Designing a nanobody against a HicA family toxin

The target is a HicA family toxin from an Actinomycetes type II toxin-antitoxin system. The binder is a nanobody, with residues numbered sequentially along each chain rather than by an antibody scheme.

Target sequence: MRRNDLLKRLRKIASEKGLTFELVEGGNHTKVRIGGRTLIVPRHTEINEMTARGILKDAEKESSESDD

Starting nanobody: EVQLQASGGGLVQAGGSLRLSCAASGRGFRSRGYAWFRQAPGKEREFVTAIGPRGGRTSYTDSVKGRFTISRDNAKNTVYLEMNSLKPEDTAVYYCATGNLIGVGGAYEPDDWEYWGQGTQVTVSS

Here is the predicted structure of the unmutated complex.
Amino acid sequence: MRRNDLLKRLRKIASEKGLTFELVEGGNHTKVRIGGRTLIVPRHTEINEMTARGILKDAEKESSESDD
Amino acid sequence: EVQLQASGGGLVQAGGSLRLSCAASGRGFRSRGYAWFRQAPGKEREFVTAIGPRGGRTSYTDSVKGRFTISRDNAKNTVYLEMNSLKPEDTAVYYCATGNLIGVGGAYEPDDWEYWGQGTQVTVSS
């Protein structure tokens, strides 16, 4: 999966959940902040499909609610 | 704010076992990710293992796979590192860390983590 396509899908997930979306570039990876919580996305132009699928699954499970 | 307290370190012979504990205070224990890092003398702090929010996915650095197990007890707000088949190269100060991570995949650098405990010394003699 292309990195830009992964980021576009992550932005859509955040929007559907009513959460903020922010990118913070680091040295070896990008921090994607959804609702103030962080996912790590590789900086490679092409992202391994299993890696991309895992990142998307984590984002889909994200909740704005505290569990306490 | 979160406070973390690591304990359980000690001196052990090669081939031995130890279990480290990281007690967490503050709210949101289940919603946070946790990691163990270690730092040997003269070296930079390196990633060992992490466990995701709500008892989620685990990851391990290659040199500890099959020997170390991370776990969490949400009722006790505590994270564990079970270390088996210890080697002298495992000698280090072990630190636990936490952060507001949606997932722990790729979070291998210290700056990916927000709060840190005091370290606990593990010494493995040959």

The site spans the target's strand from Arg37 to Ile40, nearby His29 and Lys31, a helix carrying Asp58, and an acidic tail. The nanobody approaches mainly through its third binding loop, CDR3, with help from CDR1 and CDR2. Every structure here, and every verdict on binding, comes from computation rather than measurement. Each design mutates the reference, the best nanobody so far, and is compared with it.

1. Problem: Classify the predicted effect on binding of asparagine in place of Ile102 and phenylalanine in place of Asp111, both in CDR3. Solution: Decreased. Ile102 nestles among the target's Ile34, Arg37, Thr38, Leu39, Asp58 and Glu62, while Asp111 makes a backbone hydrogen bond to the target's Lys31. The mutant cannot be placed reliably. Polar asparagine may suit that partly greasy pocket poorly, but either mutation could be responsible.

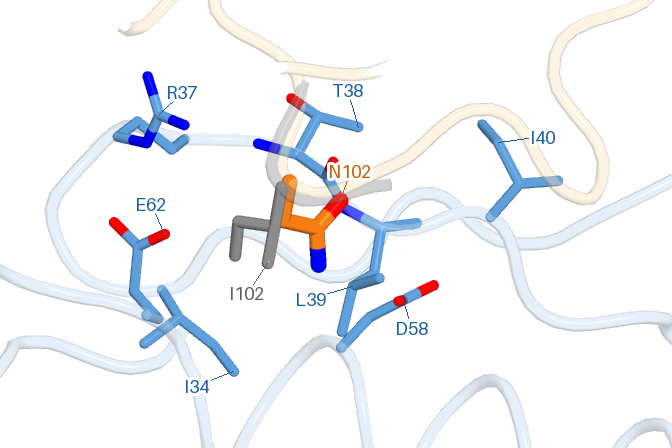
Asparagine in place of Ile102, overlaid on the earlier pose near the target's Ile34, Leu39 and Asp58, with the old side chain gray, the new one orange and target residues blue. In every panel, a dashed line is a polar contact in that particular model; the text follows the consensus of the predictions, so the two can differ.

2. Problem: What verdict would you give isoleucine in place of Arg27, in CDR1? Solution: Unfavourable; predicted binding goes down. Arg27 only grazes the target's Asp68, yet without it no dependable pose emerges. Losing attraction to the acidic tail may matter, though so faint a contact explains little.

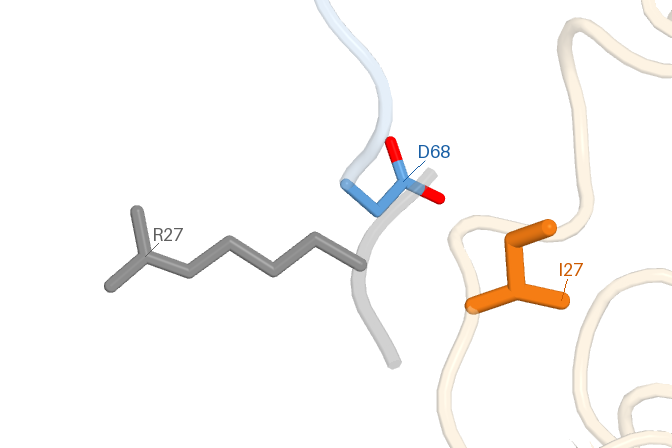
Isoleucine in place of Arg27, with the target's Asp68.

3. Problem: Do glutamate in place of Ile102 and methionine in place of Gly105, both in CDR3, reduce predicted affinity? Solution: Yes, they reduce it. Gly105 lightly brushes the target's Ile40 in the reference, and the mutant's position is uncertain. Glutamate would bring negative charge beside the target's Asp58 and Glu62, a plausible but unisolated cause.

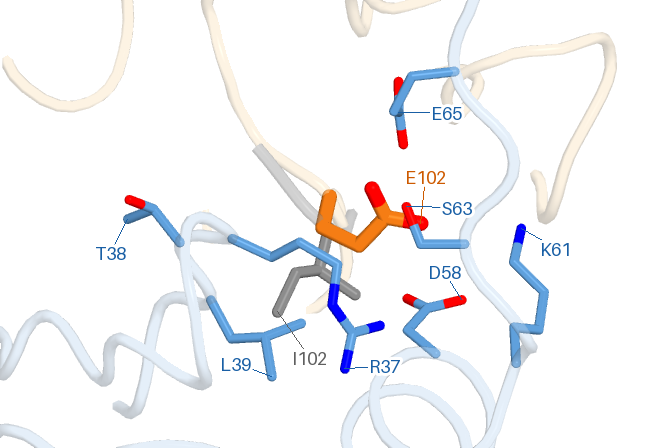
Glutamate in place of Ile102, with the target's Arg37, Thr38, Leu39 and Asp58.

4. Problem: Sort arginine in place of Ile102 with leucine in place of Gly103: stronger binder, weaker binder, or no change? Solution: A weaker binder, as modelled, with no trustworthy pose. Arginine could complement the nearby acids but may fit poorly against the target's Ile34 and Leu39. Gly103 skims the target's Thr38, Leu39 and Asp58, where leucine may lack room.

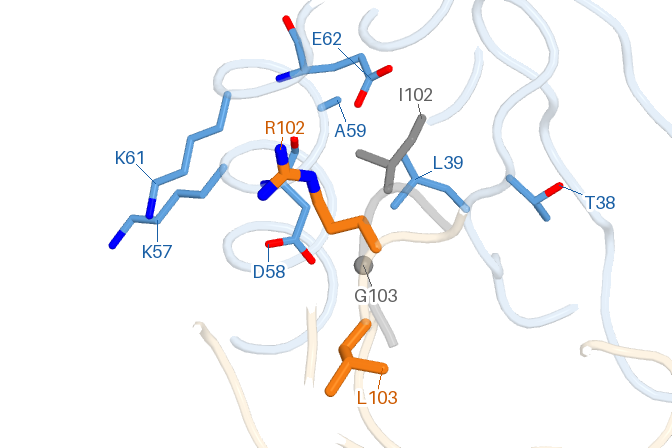
Arginine in place of Ile102 and leucine in place of Gly103, overlaid on the earlier pose near the target's Leu39, Asp58 and Glu62.

5. Problem: With asparagine in place of Gly103 and tyrosine in place of Ala107, would the complex be more or less stable? Solution: Less stable, by prediction. Both original CDR3 residues are small and make only glancing contact, Ala107 with the target's Ile40. The mutant finds no convincing placement, perhaps because added bulk crowds the loop.

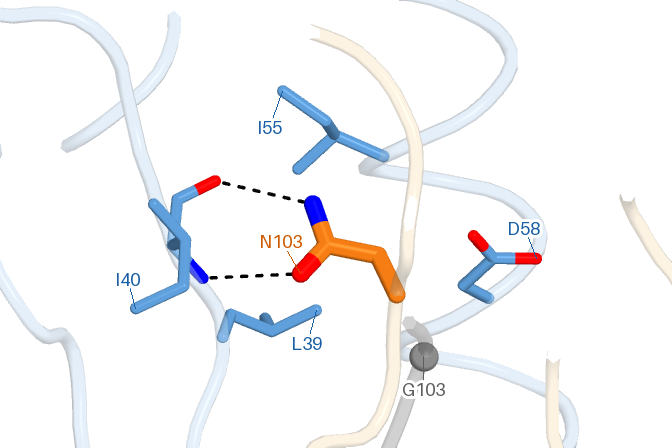
Asparagine in place of Gly103, with the target's Leu39, Ile40, Ile55 and Asp58.

6. Problem: How would you describe the impact of arginine in place of Ser31, in CDR1, with glutamate in place of Gly105? Solution: Positive for predicted binding. The binder's Arg31 keeps serine's backbone hydrogen bond to the target's Arg37 and now lies against that residue, despite their like charges. Glu105 trades glycine's faint contact for packing against the target's helix at Thr51 and Ile55. The added contact may explain the gain, though neither mutation is tested alone. This design becomes the reference.

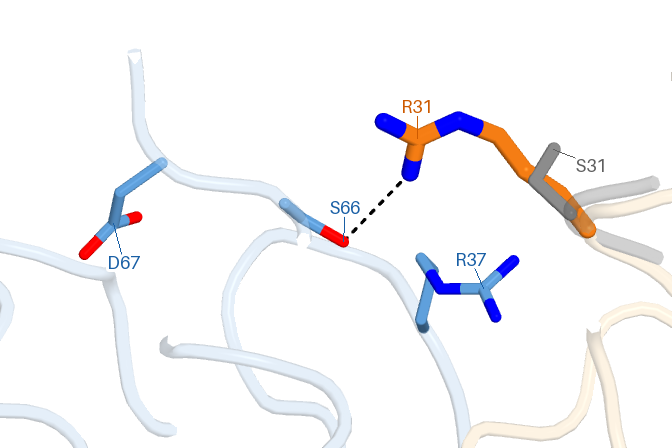
Arginine in place of Ser31, with the target's Arg37, Ser66 and Asp67.

7. Problem: Is predicted binding increased, decreased or unchanged by methionine in place of Arg57, in CDR2? Solution: Decreased. Arg57 rests against the target's Gly54 and forms a salt bridge with its Asp58, whereas neutral methionine holds no lasting contact. The binder's Arg31 gains a backbone hydrogen bond to the target's Asp67, apparently too little to replace the charge pair.

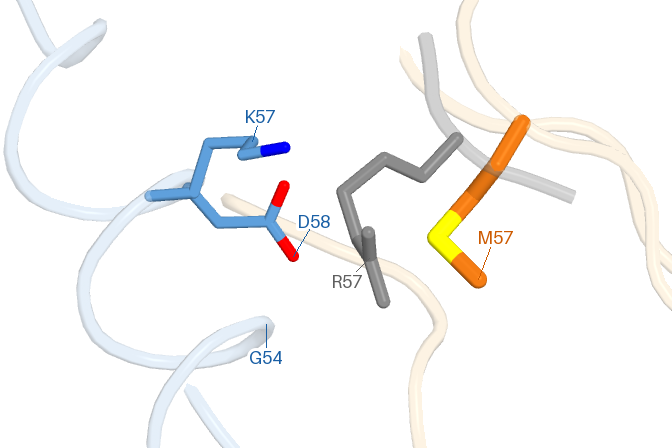
Methionine in place of Arg57, with the target's Gly54, Lys57 and Asp58.

8. Problem: What is your verdict on aspartate in place of Tyr108, in CDR3? Solution: Favourable; computed binding goes up. Tyrosine has no consistent contact with the target, and aspartate just reaches the target's His29. A small acidic side chain may suit that neighbourhood, but the contacts hardly explain the gain. Asp108 joins the reference.

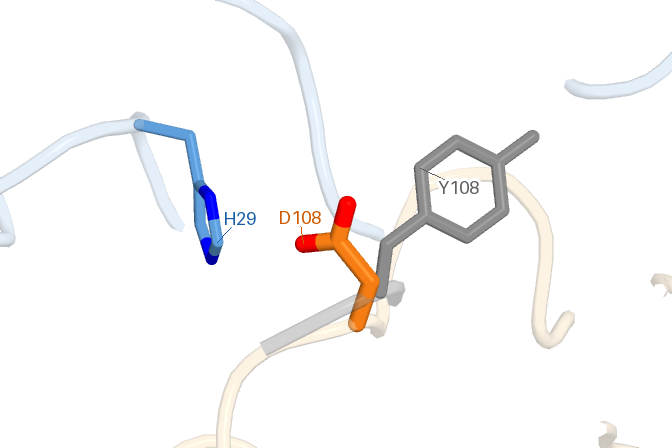
Aspartate in place of Tyr108, with the target's His29.

9. Problem: Do tyrosine in place of Asn100, in CDR3, and tyrosine in place of Glu105 reduce affinity? Solution: Yes, they are predicted to. Tyr100 keeps the main-chain hydrogen bond with the target's Thr38 but loses asparagine's hydrogen bond and packing with its Arg37. Tyr105 still meets the target's Thr51 and Ile55 and adds Pro42, while the binder's Arg27 and Arg31 gain contacts with the acidic tail. The loss at Arg37 may outweigh these additions.

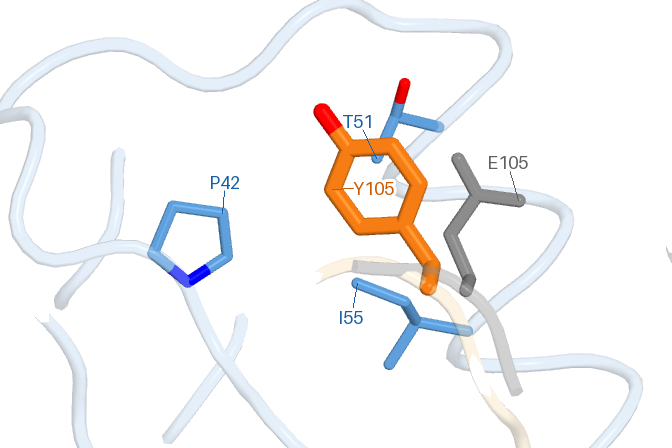
Tyrosine in place of Glu105, with the target's Pro42, Thr51 and Ile55.

10. Problem: Do glutamine in place of Arg31 and glutamate in place of Gly103 make a stronger binder, a weaker one, or no change? Solution: A much weaker binder, by prediction. Arg31 touches the target's Arg37 and Asp68 in the reference, while the mutant has no reliable pose. Removing positive charge near the acidic tail and adding an acid near the target's Asp58 could both hurt.

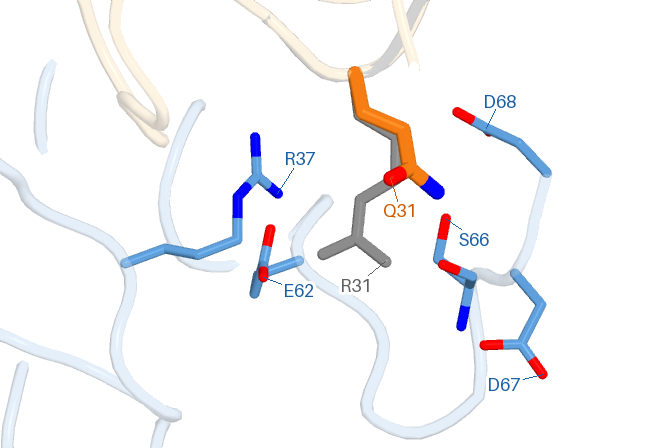
Glutamine in place of Arg31, overlaid on the earlier pose near the target's Arg37, Asp67 and Asp68.

11. Problem: If glutamate in place of Leu101 and lysine in place of Gly106 went into CDR3, would the complex be more or less stable? Solution: Far less stable, as modelled. Leu101 leans on the target's Thr38 and makes a backbone hydrogen bond to its Arg37; Gly106 grazes the target's His29 and Ile40. The mutant cannot be docked with confidence, possibly because charges suit these close, largely nonpolar contacts poorly.

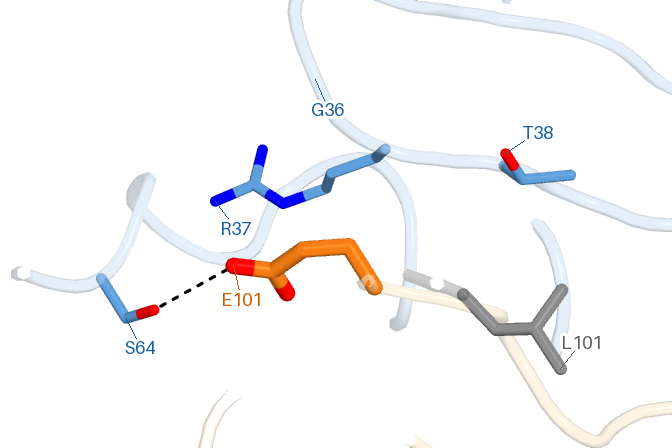
Glutamate in place of Leu101, with the target's Gly36, Arg37 and Thr38.

12. Problem: What impact would you expect from glutamate in place of Asp111? Solution: Negligible, most likely. Both residues make the same backbone hydrogen bond to the target's Lys31, so lengthening the side chain at constant charge probably matters little. The reference keeps aspartate.

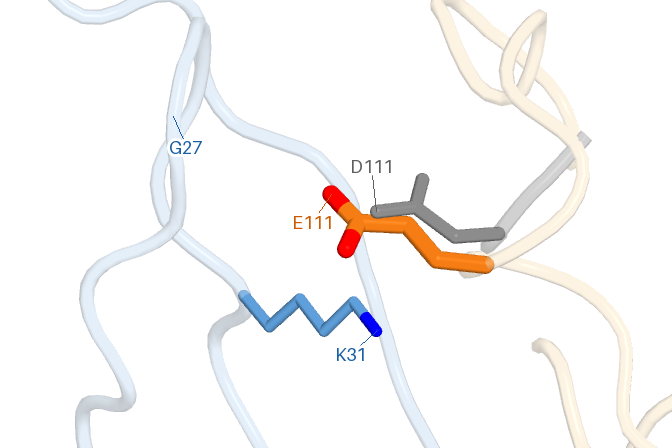
Glutamate in place of Asp111, with the target's Gly27 and Lys31.

13. Problem: Classify the effect on binding of aspartate in place of Glu114, in CDR3. Solution: Essentially unchanged in the prediction. Neither residue stays in contact with the target. Elsewhere, the binder's Arg54 gains a salt bridge to the target's Asp67, and its Glu109 a hydrogen bond to the backbone of the target's Asn28, without evident benefit. The reference stands.

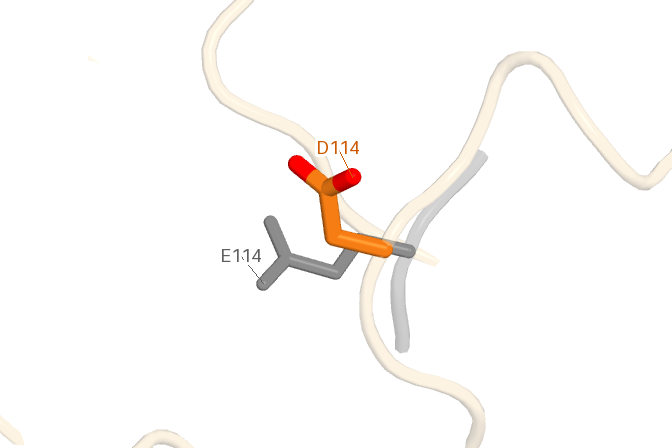
Aspartate in place of Glu114, with no target residue near enough to draw.

14. Problem: What verdict fits serine in place of Leu101 with arginine in place of Asp112, also in CDR3? Solution: Very unfavourable; predicted binding falls sharply, and no credible pose remains. Serine offers little of leucine's surface to the target's Thr38. Arginine replaces a hydrogen-bond partner of the target's His29 and puts positive charge near its Lys31. Either could be the cause.

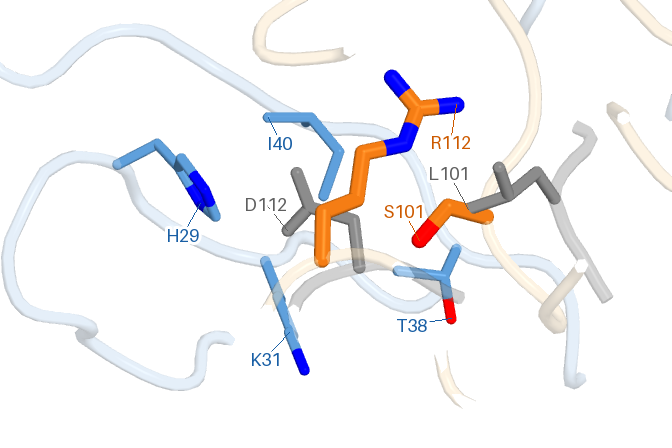
Arginine in place of Asp112 and serine in place of Leu101, with the target's His29, Lys31, Thr38 and Ile40.

15. Problem: Do phenylalanine in place of Leu101 and alanine in place of Gly106 reduce predicted affinity? Solution: No, they raise it. Phe101 preserves leucine's contacts and extends to the target's Ile40, while Ala106 settles against the target's Pro42. The binder's Ala107 and Asp112 also close onto Ile40, and Asp112 onto the target's His29. Fuller coverage of this nonpolar patch probably helps, with the credit belonging to the pair. Both mutations enter the reference.

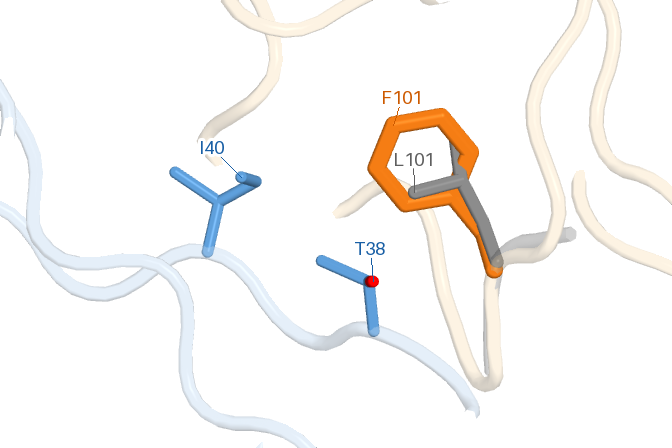
Phenylalanine in place of Leu101, with the target's Thr38 and Ile40.

16. Problem: Where does tyrosine in place of Arg32, in CDR1, with glutamate in place of Asp111 belong: stronger binder, weaker binder, or no change? Solution: No real change is predicted. Position 32 makes no sustained contact either way. Glu111 keeps the bond to the target's Lys31 and adds hydrogen bonds to the backbone of its Gly27 and Asn28, but the binder's Glu109 loses its packing against Asn28. These shifts may cancel, and the reference stays.

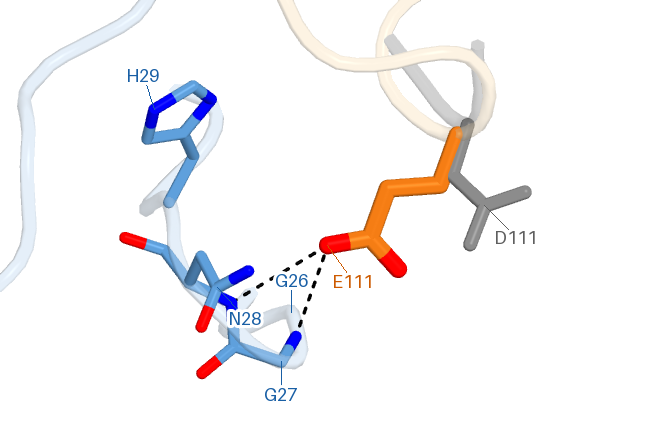
Glutamate in place of Asp111, with the target's Gly26, Gly27, Asn28 and His29.

17. Problem: Would threonine in place of Arg57 and methionine in place of Ile102 leave the complex more or less stable? Solution: Less stable, by prediction. Threonine loses the salt bridge to the target's Asp58. Met102 keeps the pocket and main-chain bond, but exchanges packing against the target's Thr38 and Asp58 for Ala59. The binder's Glu105 leaves the target's Thr51 and sits near the like-charged Asp58. Design 7 makes the lost salt bridge a likely contributor.

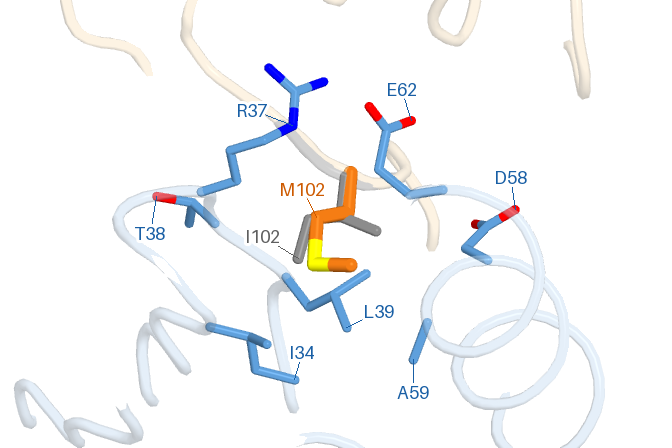
Methionine in place of Ile102, with the target's Ile34, Leu39, Ala59 and Glu62.

The best nanobody overall is design 15, which carries Arg31, Phe101, Glu105, Ala106 and Asp108 as its changes from the start. It is predicted to bind far better than the starting nanobody, with moderate confidence in the modelled interface.

Final nanobody: EVQLQASGGGLVQAGGSLRLSCAASGRGFRRRGYAWFRQAPGKEREFVTAIGPRGGRTSYTDSVKGRFTISRDNAKNTVYLEMNSLKPEDTAVYYCATGNFIGVEAADEPDDWEYWGQGTQVTVSS

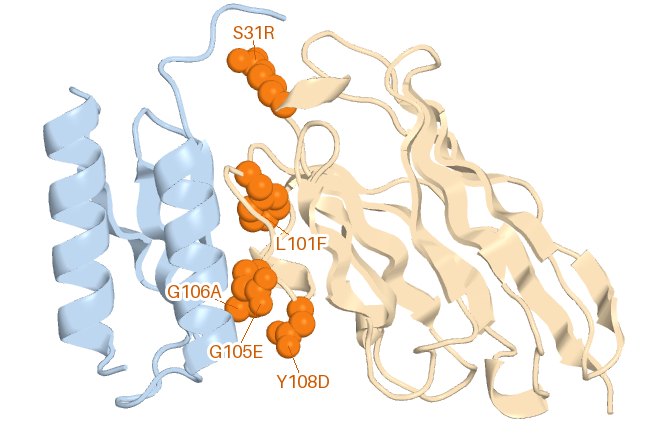
The final complex, with the target pale blue, the binder pale orange and side chains that differ from the start as orange spheres.

The predictions favor a CDR3 that hydrogen-bonds along the target's Arg37 and Thr38. On the binder, that means asparagine at 100, a large hydrophobic residue at 101 reaching the target's Ile40, and isoleucine at 102 beside the target's Ile34 and Leu39. They also favor glycine at 103, glutamate at 105 against the helix, and alanines at 106 and 107 over the target's Pro42 and Ile40.

Around this core, the predictions favor complementary charge: binder Arg57 for the target's Asp58, arginines at 27, 30, 31 and 54 toward the acidic tail, and acids at 108, 109 and 112 toward the target's His29. Either acid serves at binder positions 111 and 114. They argue against removing Arg27 or Arg57 and, less firmly because the mutations come in pairs, against polar or charged residues at 101 and 102, bulk at 103, and positive charge at 106 or 112.